User: What surface does this nanobody cover on its target, a transcriptional regulator with a helix-turn-helix domain from Natranaeroarchaeum?

Target sequence: MSQVGHHAPLPEGITSPRAKLVYLHIAVSGGASVQELEQTLRMSKLALFGVLDSLESAGFISQVDHRYTCKT

Starting nanobody: QVQLQESGGGLVQPGGSLRLSCAASGSLSSFSRIGWYRQDPGKGRELVALIFKDGETDYAGSVKGRFTISRDNAKNTVYLEMSSLKPEDTAVYYCNAVQIRRNEPSENFWGQGTQVTVSS

This is the structural model for those sequences.
């Protein structure tokens, strides 16, 4: 785990590296907009929404007022 | 509540074309984004095309240059024009629309899907 020194909790069931990255960024920042995620993670909107939709449908995150947050 | 109905799927030969339609029961302007997903049985679904409220579009690399998403706000309908179809495009295609809500989780609406089969 050389370059993954994150201490934020990562739920079981998030398996892809991109999904882990997106989730961890949302968790550490306390929420994020699509624009913030796109700029920070350098992902296209389509790739990002594909990941966000998967995380949301699995119950890990939700969107309120244009912001994604982790579900408790 | 909002309903989405896909149509236009069918059987087509490789290299052929199809136009999918997604008719919404309400105004398209109420959605922050509308997209097309596709899914094979037993696999996860893949987002292939998006159109945003401002008219911007984006596509998966696997369909760029072959698929075009568009909308007709007067008819409350979103289209997916598919050309140069390949066997790997075979899937059930779903229309999805998202409403962002104030102080509530966003709402996702899904159609029932339309089958596209590309086979010789």
């Amino acid at each position: 785990m050389s370059q993954v020194g994150h201490h934020a909790p990562l739920p079981e069931g998030i398996t892809s590296p991109r999904a882990k990255l997106v989730y961890l960024h949302i968790a550490v920042s306390g929420g994020a907009s699509v624009q913030e995620l796109e700029q920070t993670l350098r992902m296209s909107k389509l790739a990002l929404f594909g990941v966000l939709d998967s995380l949301e449908s699995a119950g890990f995150i939700s969107q309120v007022d244009h912001r994604y947050t982790c579900k408790t | 509540q909002v309903q989405l109905q896909e149509s236009g799927g069918g059987l087509v030969q490789p290299g052929g074309s199809l136009r999918l339609s997604c008719a919404a029961s309400g105004s398209l302007s109420s959605f922050s984004r509308i997209g097309w997903y596709r899914q094979d049985p037993g696999k996860g679904r893949e987002l292939v095309a998006l159109i945003f409220k401002d008219g911007e579009t984006d596509y998966a690399g696997s369909v760029k240059g072959r698929f075009t998403i568009s909308r007709d706000n007067a008819k409350n309908t979103v289209y997916l024009e598919m050309s140069s179809l390949k066997p790997e495009d075979t899937a059930v295609y779903y229309c999805n629309a998202v409403q962002i809500r104030r102080n509530e989780p966003s709402e996702n609406f899904w159609g029932q899907g339309t089958q596209v089969t590309v086979s010789s």

Expert: It covers a helix and the neighbouring strand and loop. Numbering runs sequentially along each chain, without an antibody scheme. On the target's helix, Leu46 and Phe49 form a hydrophobic patch flanked by Lys45, Asp53 and Glu56. The binder meets this face with CDR1, CDR2 and framework residues, including Tyr37 and Leu47, while CDR3 follows the target's Gln63 to His66. All structures and binding outcomes here come from computation, not experiment.

User: The first round is D58F, in CDR2. Is it predicted to improve on the start?

Expert: No, it is a large predicted step backward. The binder's Asp58 lies against the target's Leu46 and hydrogen-bonds to its backbone. With phenylalanine, no reliable binding arrangement emerges. A bulky ring that cannot accept that bond probably suits this spot poorly. The start remains the best design so far.

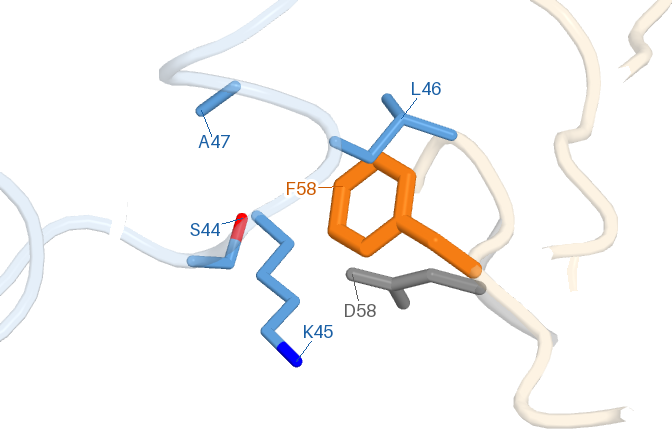
D58F laid onto the earlier pose near the target's Lys45 and Leu46, with the old side chain gray, the new one orange and target residues blue. In every panel, a dashed line is a polar contact in that particular model; the text follows the consensus of the predictions, so the two can differ.

User: Should S32D, D58E and I100V together be considered a downgrade?

Expert: No, they are a predicted upgrade, and all three carry forward. In CDR1, Asp32 grazes the target's His66, where serine had no lasting contact. Glu58 keeps the negative charge and rests against the target's Lys45 and Leu46, without the old backbone bond. In CDR3, Val100 meets the target's Gln63, Asp65 and His66, as isoleucine did. This round cannot separate their contributions.

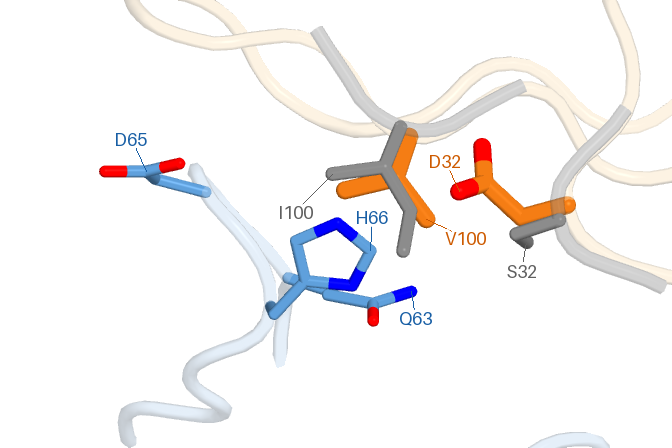
I100V and S32D with the target's Gln63, Asp65 and His66.

User: Is the reversal D32S likely to harm binding?

Expert: Yes, it is predicted to be harmful, so Asp32 stays. Either side chain only brushes the target's His66, though with serine the binder's Val100 loses touch with Gln63 and other contacts return. Aspartate may suit the nearby histidine electrostatically, but the contacts do not settle the reason.

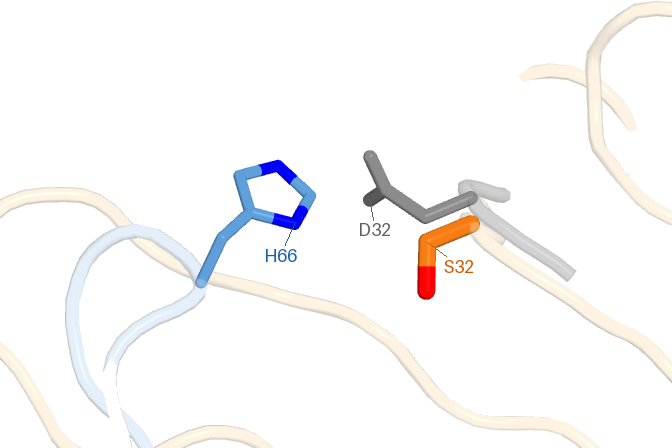
D32S beside the target's His66.

User: What is the expected outcome of N108H, in CDR3?

Expert: Binding is likely improved, and this becomes the best design so far. Asn108 hardly reaches the target's Glu56, whereas His108 hydrogen-bonds to it and lies against Asp53. The larger ring, a hydrogen-bond donor, seems well matched to this acidic stretch of helix.

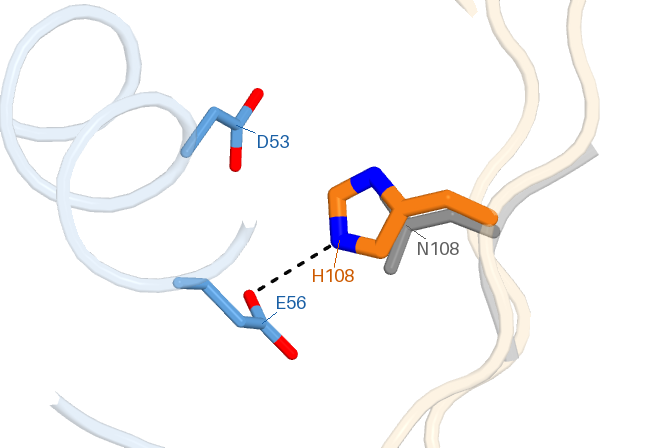
N108H with the target's Asp53 and Glu56.

User: Is E104T, also in CDR3, a predicted improvement?

Expert: No, it is predicted to be roughly equal and is not kept. Glutamate and threonine both just skim the target's Gln63 and Val64, so the charge here appears to matter little.

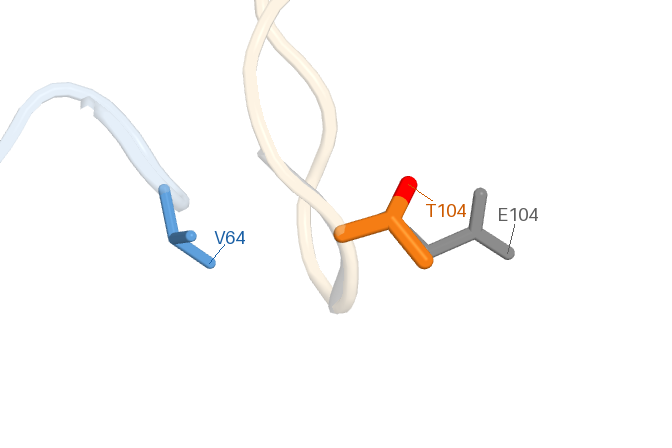
E104T near the target's Val64.

User: Should R101S count as a downgrade?

Expert: No, the prediction is essentially a lateral move, and Arg101 stays. This CDR3 residue hydrogen-bonds to the target's Asp65 from backbone to backbone. Serine does the same, which suggests that the long, charged side chain is dispensable.

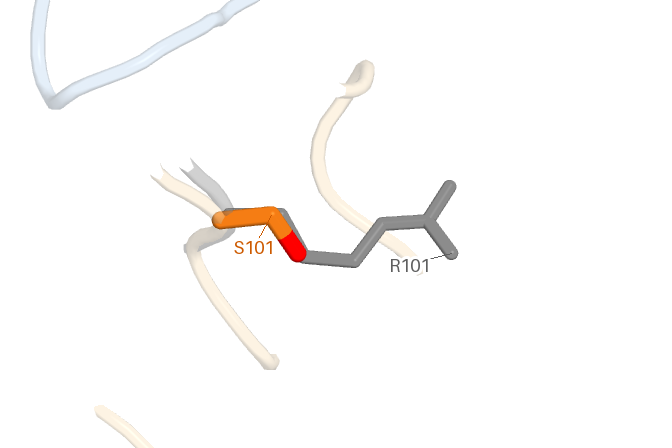
R101S, with no target residue close enough to be drawn.

User: Is E107R likely to hurt binding?

Expert: No, it is likely neutral and is not adopted. Neither side chain at this CDR3 position makes lasting contact with the target, which probably explains why even a charge reversal is tolerated.

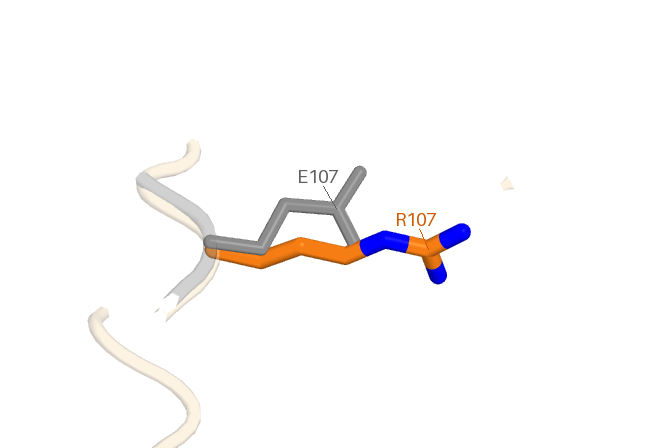
E107R, with no target residue near enough to show.

User: What is expected of F52V, in CDR2?

Expert: Predicted binding is comparable, and Phe52 stays. Its ring rests on the target's Lys45 and Phe49, and valine gives up those contacts. Meanwhile the binder's Tyr37 settles against Asp53, and its Glu58 bonds to the backbone of Lys45 while nearing the target's like-charged Glu38. These shifts may compensate, or the ring may contribute less than its position suggests.

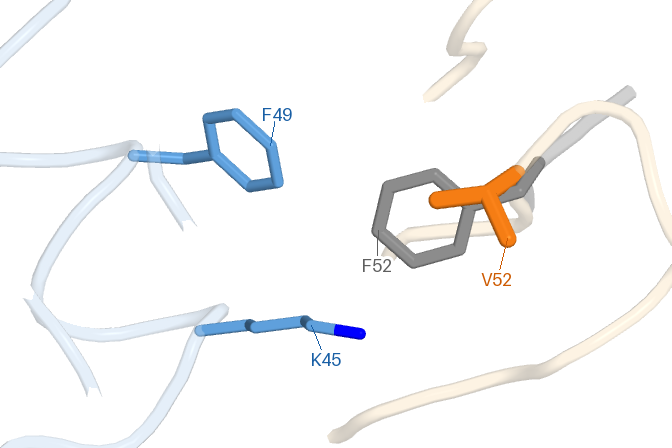
F52V with the target's Lys45 and Phe49.

User: Are R33L, V100G and R102Y together predicted to improve on the best design so far?

Expert: No, they are a large predicted step backward and are dropped. In CDR1, Arg33 lies against the target's Phe49 and forms a salt bridge with Asp53, which leucine cannot make. Glycine removes the side chain that meets the target's Gln63, Asp65 and His66, while the binder's Arg102 is only peripheral. The variant has no dependable modelled placement, and no single edit can be blamed.

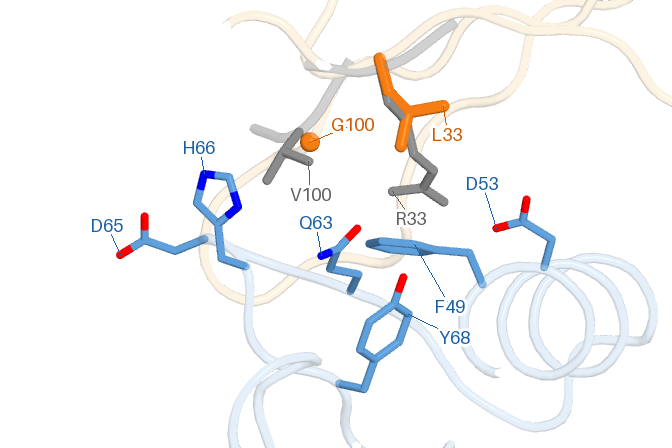
R33L and V100G laid onto the earlier pose, with the target's Phe49, Asp53, Gln63, Asp65 and His66.

User: Is R33V alone a downgrade?

Expert: Yes, a severe predicted downgrade, so Arg33 stays. With valine, the model finds no convincing way to seat the binder. Arginine offers both a long chain to lay along the target's Phe49 and a positive tip for Asp53. Valine has neither the reach nor the charge, so that pairing looks like an anchor.

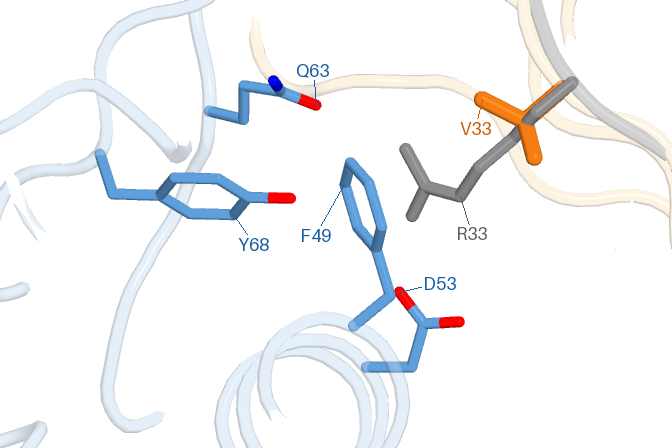
R33V laid onto the earlier pose, with the target's Phe49 and Asp53.

User: Are D32Q, V100I and S106L likely to harm binding?

Expert: Yes, the set is predicted to be harmful and is not kept. Gln32 still grazes the target's His66 but lacks the charge. Ile100 keeps His66 while losing Gln63 and Asp65. In CDR3, Ser106 bonds to both the backbone and side chain of the target's Gln63. Leucine lies against that residue but, lacking a hydroxyl, keeps only the bond between backbones. The binder's backbone link to Asp65 also moves from Arg101 to Asn103. Any of these changes could contribute.

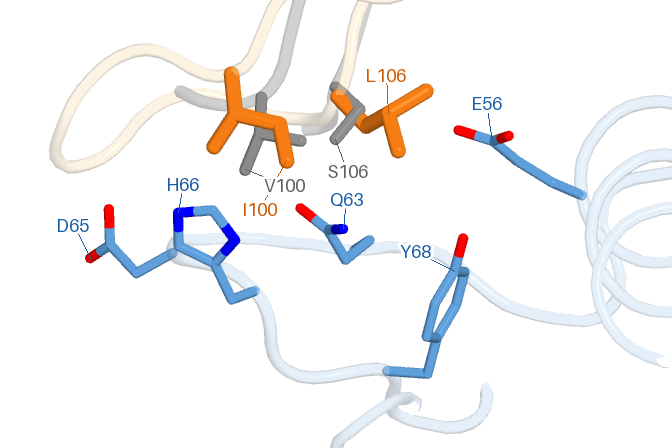
V100I and S106L with the target's Gln63, Asp65 and His66.

User: What is the expected outcome of R102I?

Expert: It is likely comparable, and is not carried forward. Both residues sit at the fringe of the target's Val64 and Asp65. The arginine forms no salt bridge there, so losing its charge probably costs little.

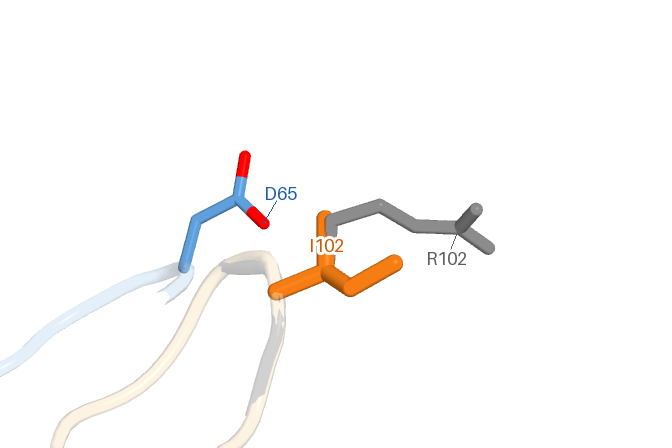
R102I near the target's Asp65.

User: Are L50I, N96R and R102L a predicted improvement?

Expert: No, they are a predicted step backward and are set aside. In CDR2, Ile50 covers the target's Leu46 and Phe49, as leucine does. In CDR3, Arg96 turns a faint contact with Asp53 into a salt bridge, and Leu102 settles against Asp65. However, the binder's His108 loses its contact with Asp53, and its Glu58 approaches the target's Glu38. Crowding around Asp53 or repulsion might outweigh the new bonds, but the cause is not isolated.

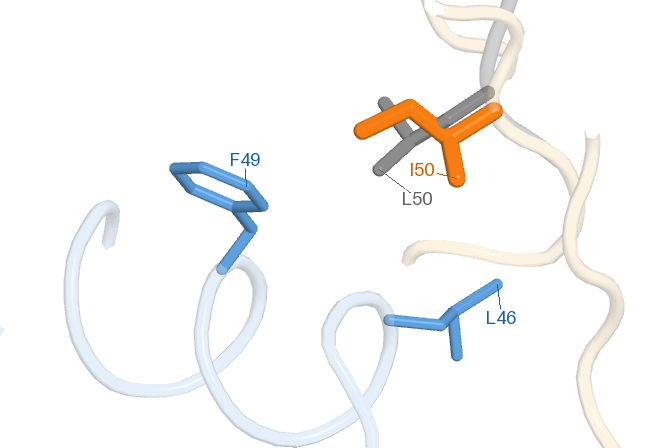
L50I with the target's Leu46 and Phe49.

User: Should D32N, R101P and S106T be considered a downgrade?

Expert: Yes, a large predicted downgrade, and none is kept. Asn32 brushes the target's His66 without a charge, and Thr106 preserves the bonds to Gln63. With Pro101, the backbone bond from that position to the target's Asp65 disappears, although the binder's Asn103 gains one. Val100 also slips off Gln63. Proline lacks a backbone NH and restricts the loop's shape, making it a plausible but unproven culprit.

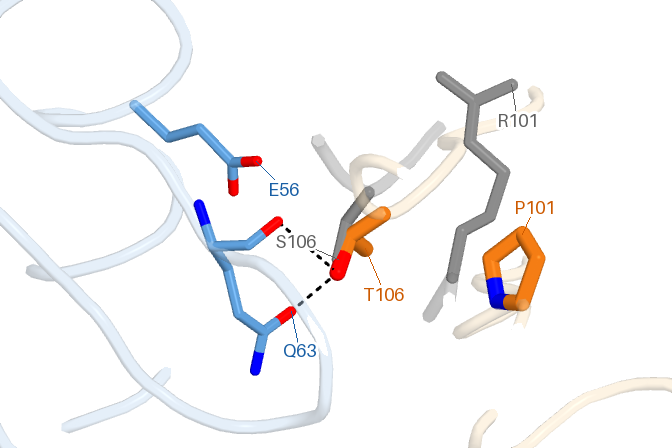
S106T and R101P with the target's Glu56 and Gln63.

User: Are R33V, V100F and R101L likely to be harmful?

Expert: Yes, predicted binding is far worse, and they are discarded. No trustworthy complex emerges. R33V removes the salt bridge to the target's Asp53 and is this damaging alone, so the round says little about a ring at the binder's position 100 or leucine at 101.

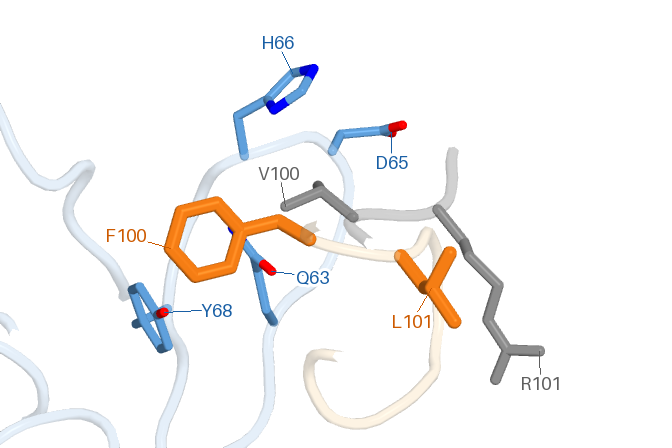
V100F and R101L with the target's Gln63, Asp65 and His66.

User: What is expected of V100A?

Expert: Binding is likely impaired, so Val100 stays. Valine fits against the target's Gln63, Asp65 and His66, while alanine scarcely reaches His66. The binder's Arg101 loses its backbone bond to Asp65, and its Ser106 loses a bond to the backbone of Gln63, despite new contacts from Asn103 and Pro105. Valine's bulk probably helps hold CDR3 in place along the target.

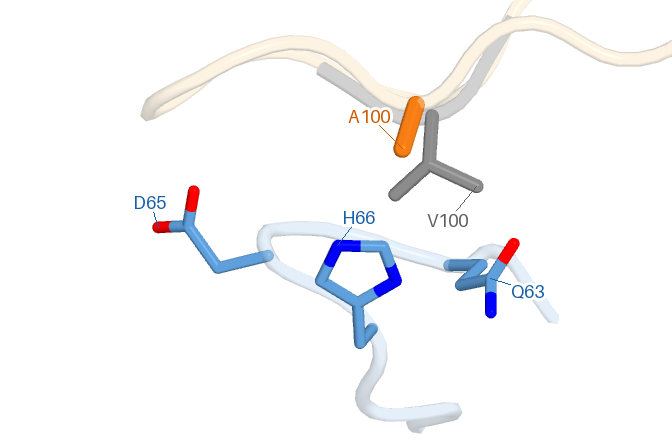
V100A with the target's Gln63, Asp65 and His66.

User: Are R33Y, F52W and N103M predicted to be an improvement?

Expert: No, they are a large predicted step backward and are not adopted. The binder's position becomes too uncertain to read contacts from. Tyr33 cannot form the salt bridge with the target's Asp53, Trp52 adds bulk beside Lys45 and Phe49, and Met103 replaces a residue that only skims Val64. Losing Arg33 fits the earlier rounds, though the other edits may contribute.

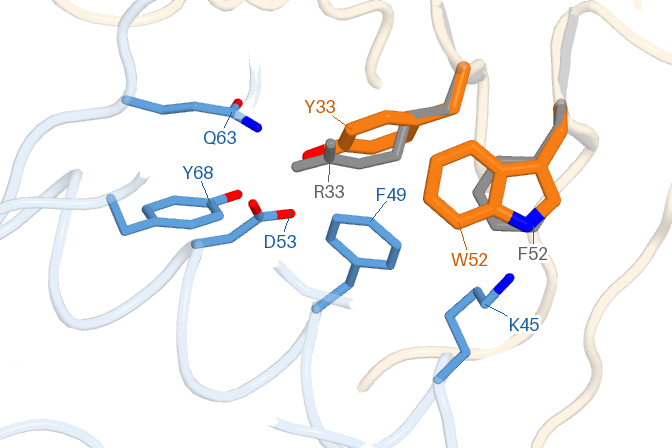
R33Y and F52W laid onto the earlier pose, with the target's Lys45, Phe49 and Asp53.

User: Is E104Y a downgrade?

Expert: No, it is essentially a lateral move in the predictions, and Glu104 stays. Like glutamate and threonine, tyrosine only grazes the target's Gln63 and Val64, so this position seems indifferent to size as well as charge.

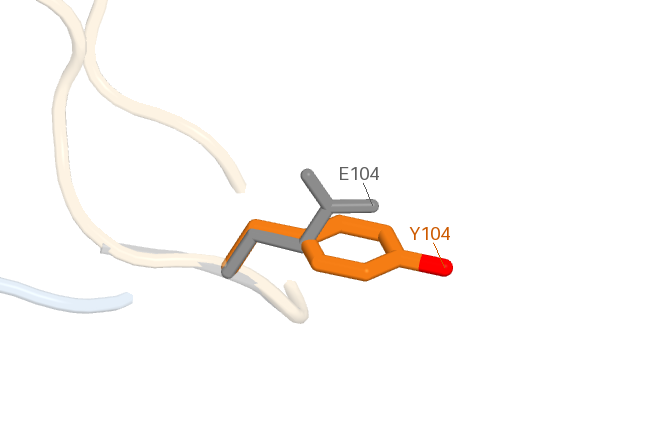
E104Y, with no target residue close enough to be drawn.

User: Which design is best overall, and what does this target want from a binder?

Expert: The best carries S32D, D58E, I100V and N108H. It is predicted to bind far better than the start, with a confidently modelled interface.

Final nanobody: QVQLQESGGGLVQPGGSLRLSCAASGSLSSFDRIGWYRQDPGKGRELVALIFKDGETEYAGSVKGRFTISRDNAKNTVYLEMSSLKPEDTAVYYCNAVQVRRNEPSEHFWGQGTQVTVSS

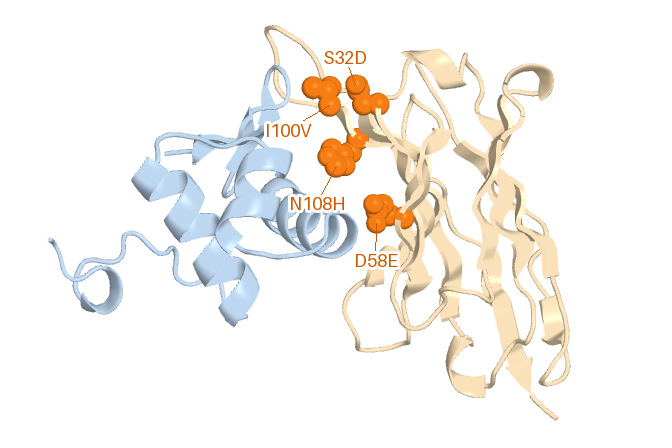
The whole final complex, with the target pale blue, the binder pale orange and the side chains that differ from the start as orange spheres.

Along the helix, the predictions favor arginine at binder position 33, spanning the target's Phe49 and Asp53, and histidine at 108, facing Asp53 and Glu56. The binder's Leu47 and Leu50 cover the hydrophobic patch and its Tyr37 bonds to Asp53, though none is tested alone. Position 58 does well with an acidic side chain beside the target's Leu46.

Along the strand and loop, they favor valine over alanine at binder position 100 and aspartate over serine at 32. The best design also keeps a backbone bond from 101 to the target's Asp65 and a small hydroxyl side chain at 106 for Gln63. Binder positions 52, 101, 102, 104 and 107 tolerate the single edits tried, without predicted gain.

The predictions argue against replacing Arg33, putting phenylalanine at 58 or shrinking Val100. Less certainly, since these come with other edits, they discourage proline at 101, leucine at 106 and an extra arginine at 96.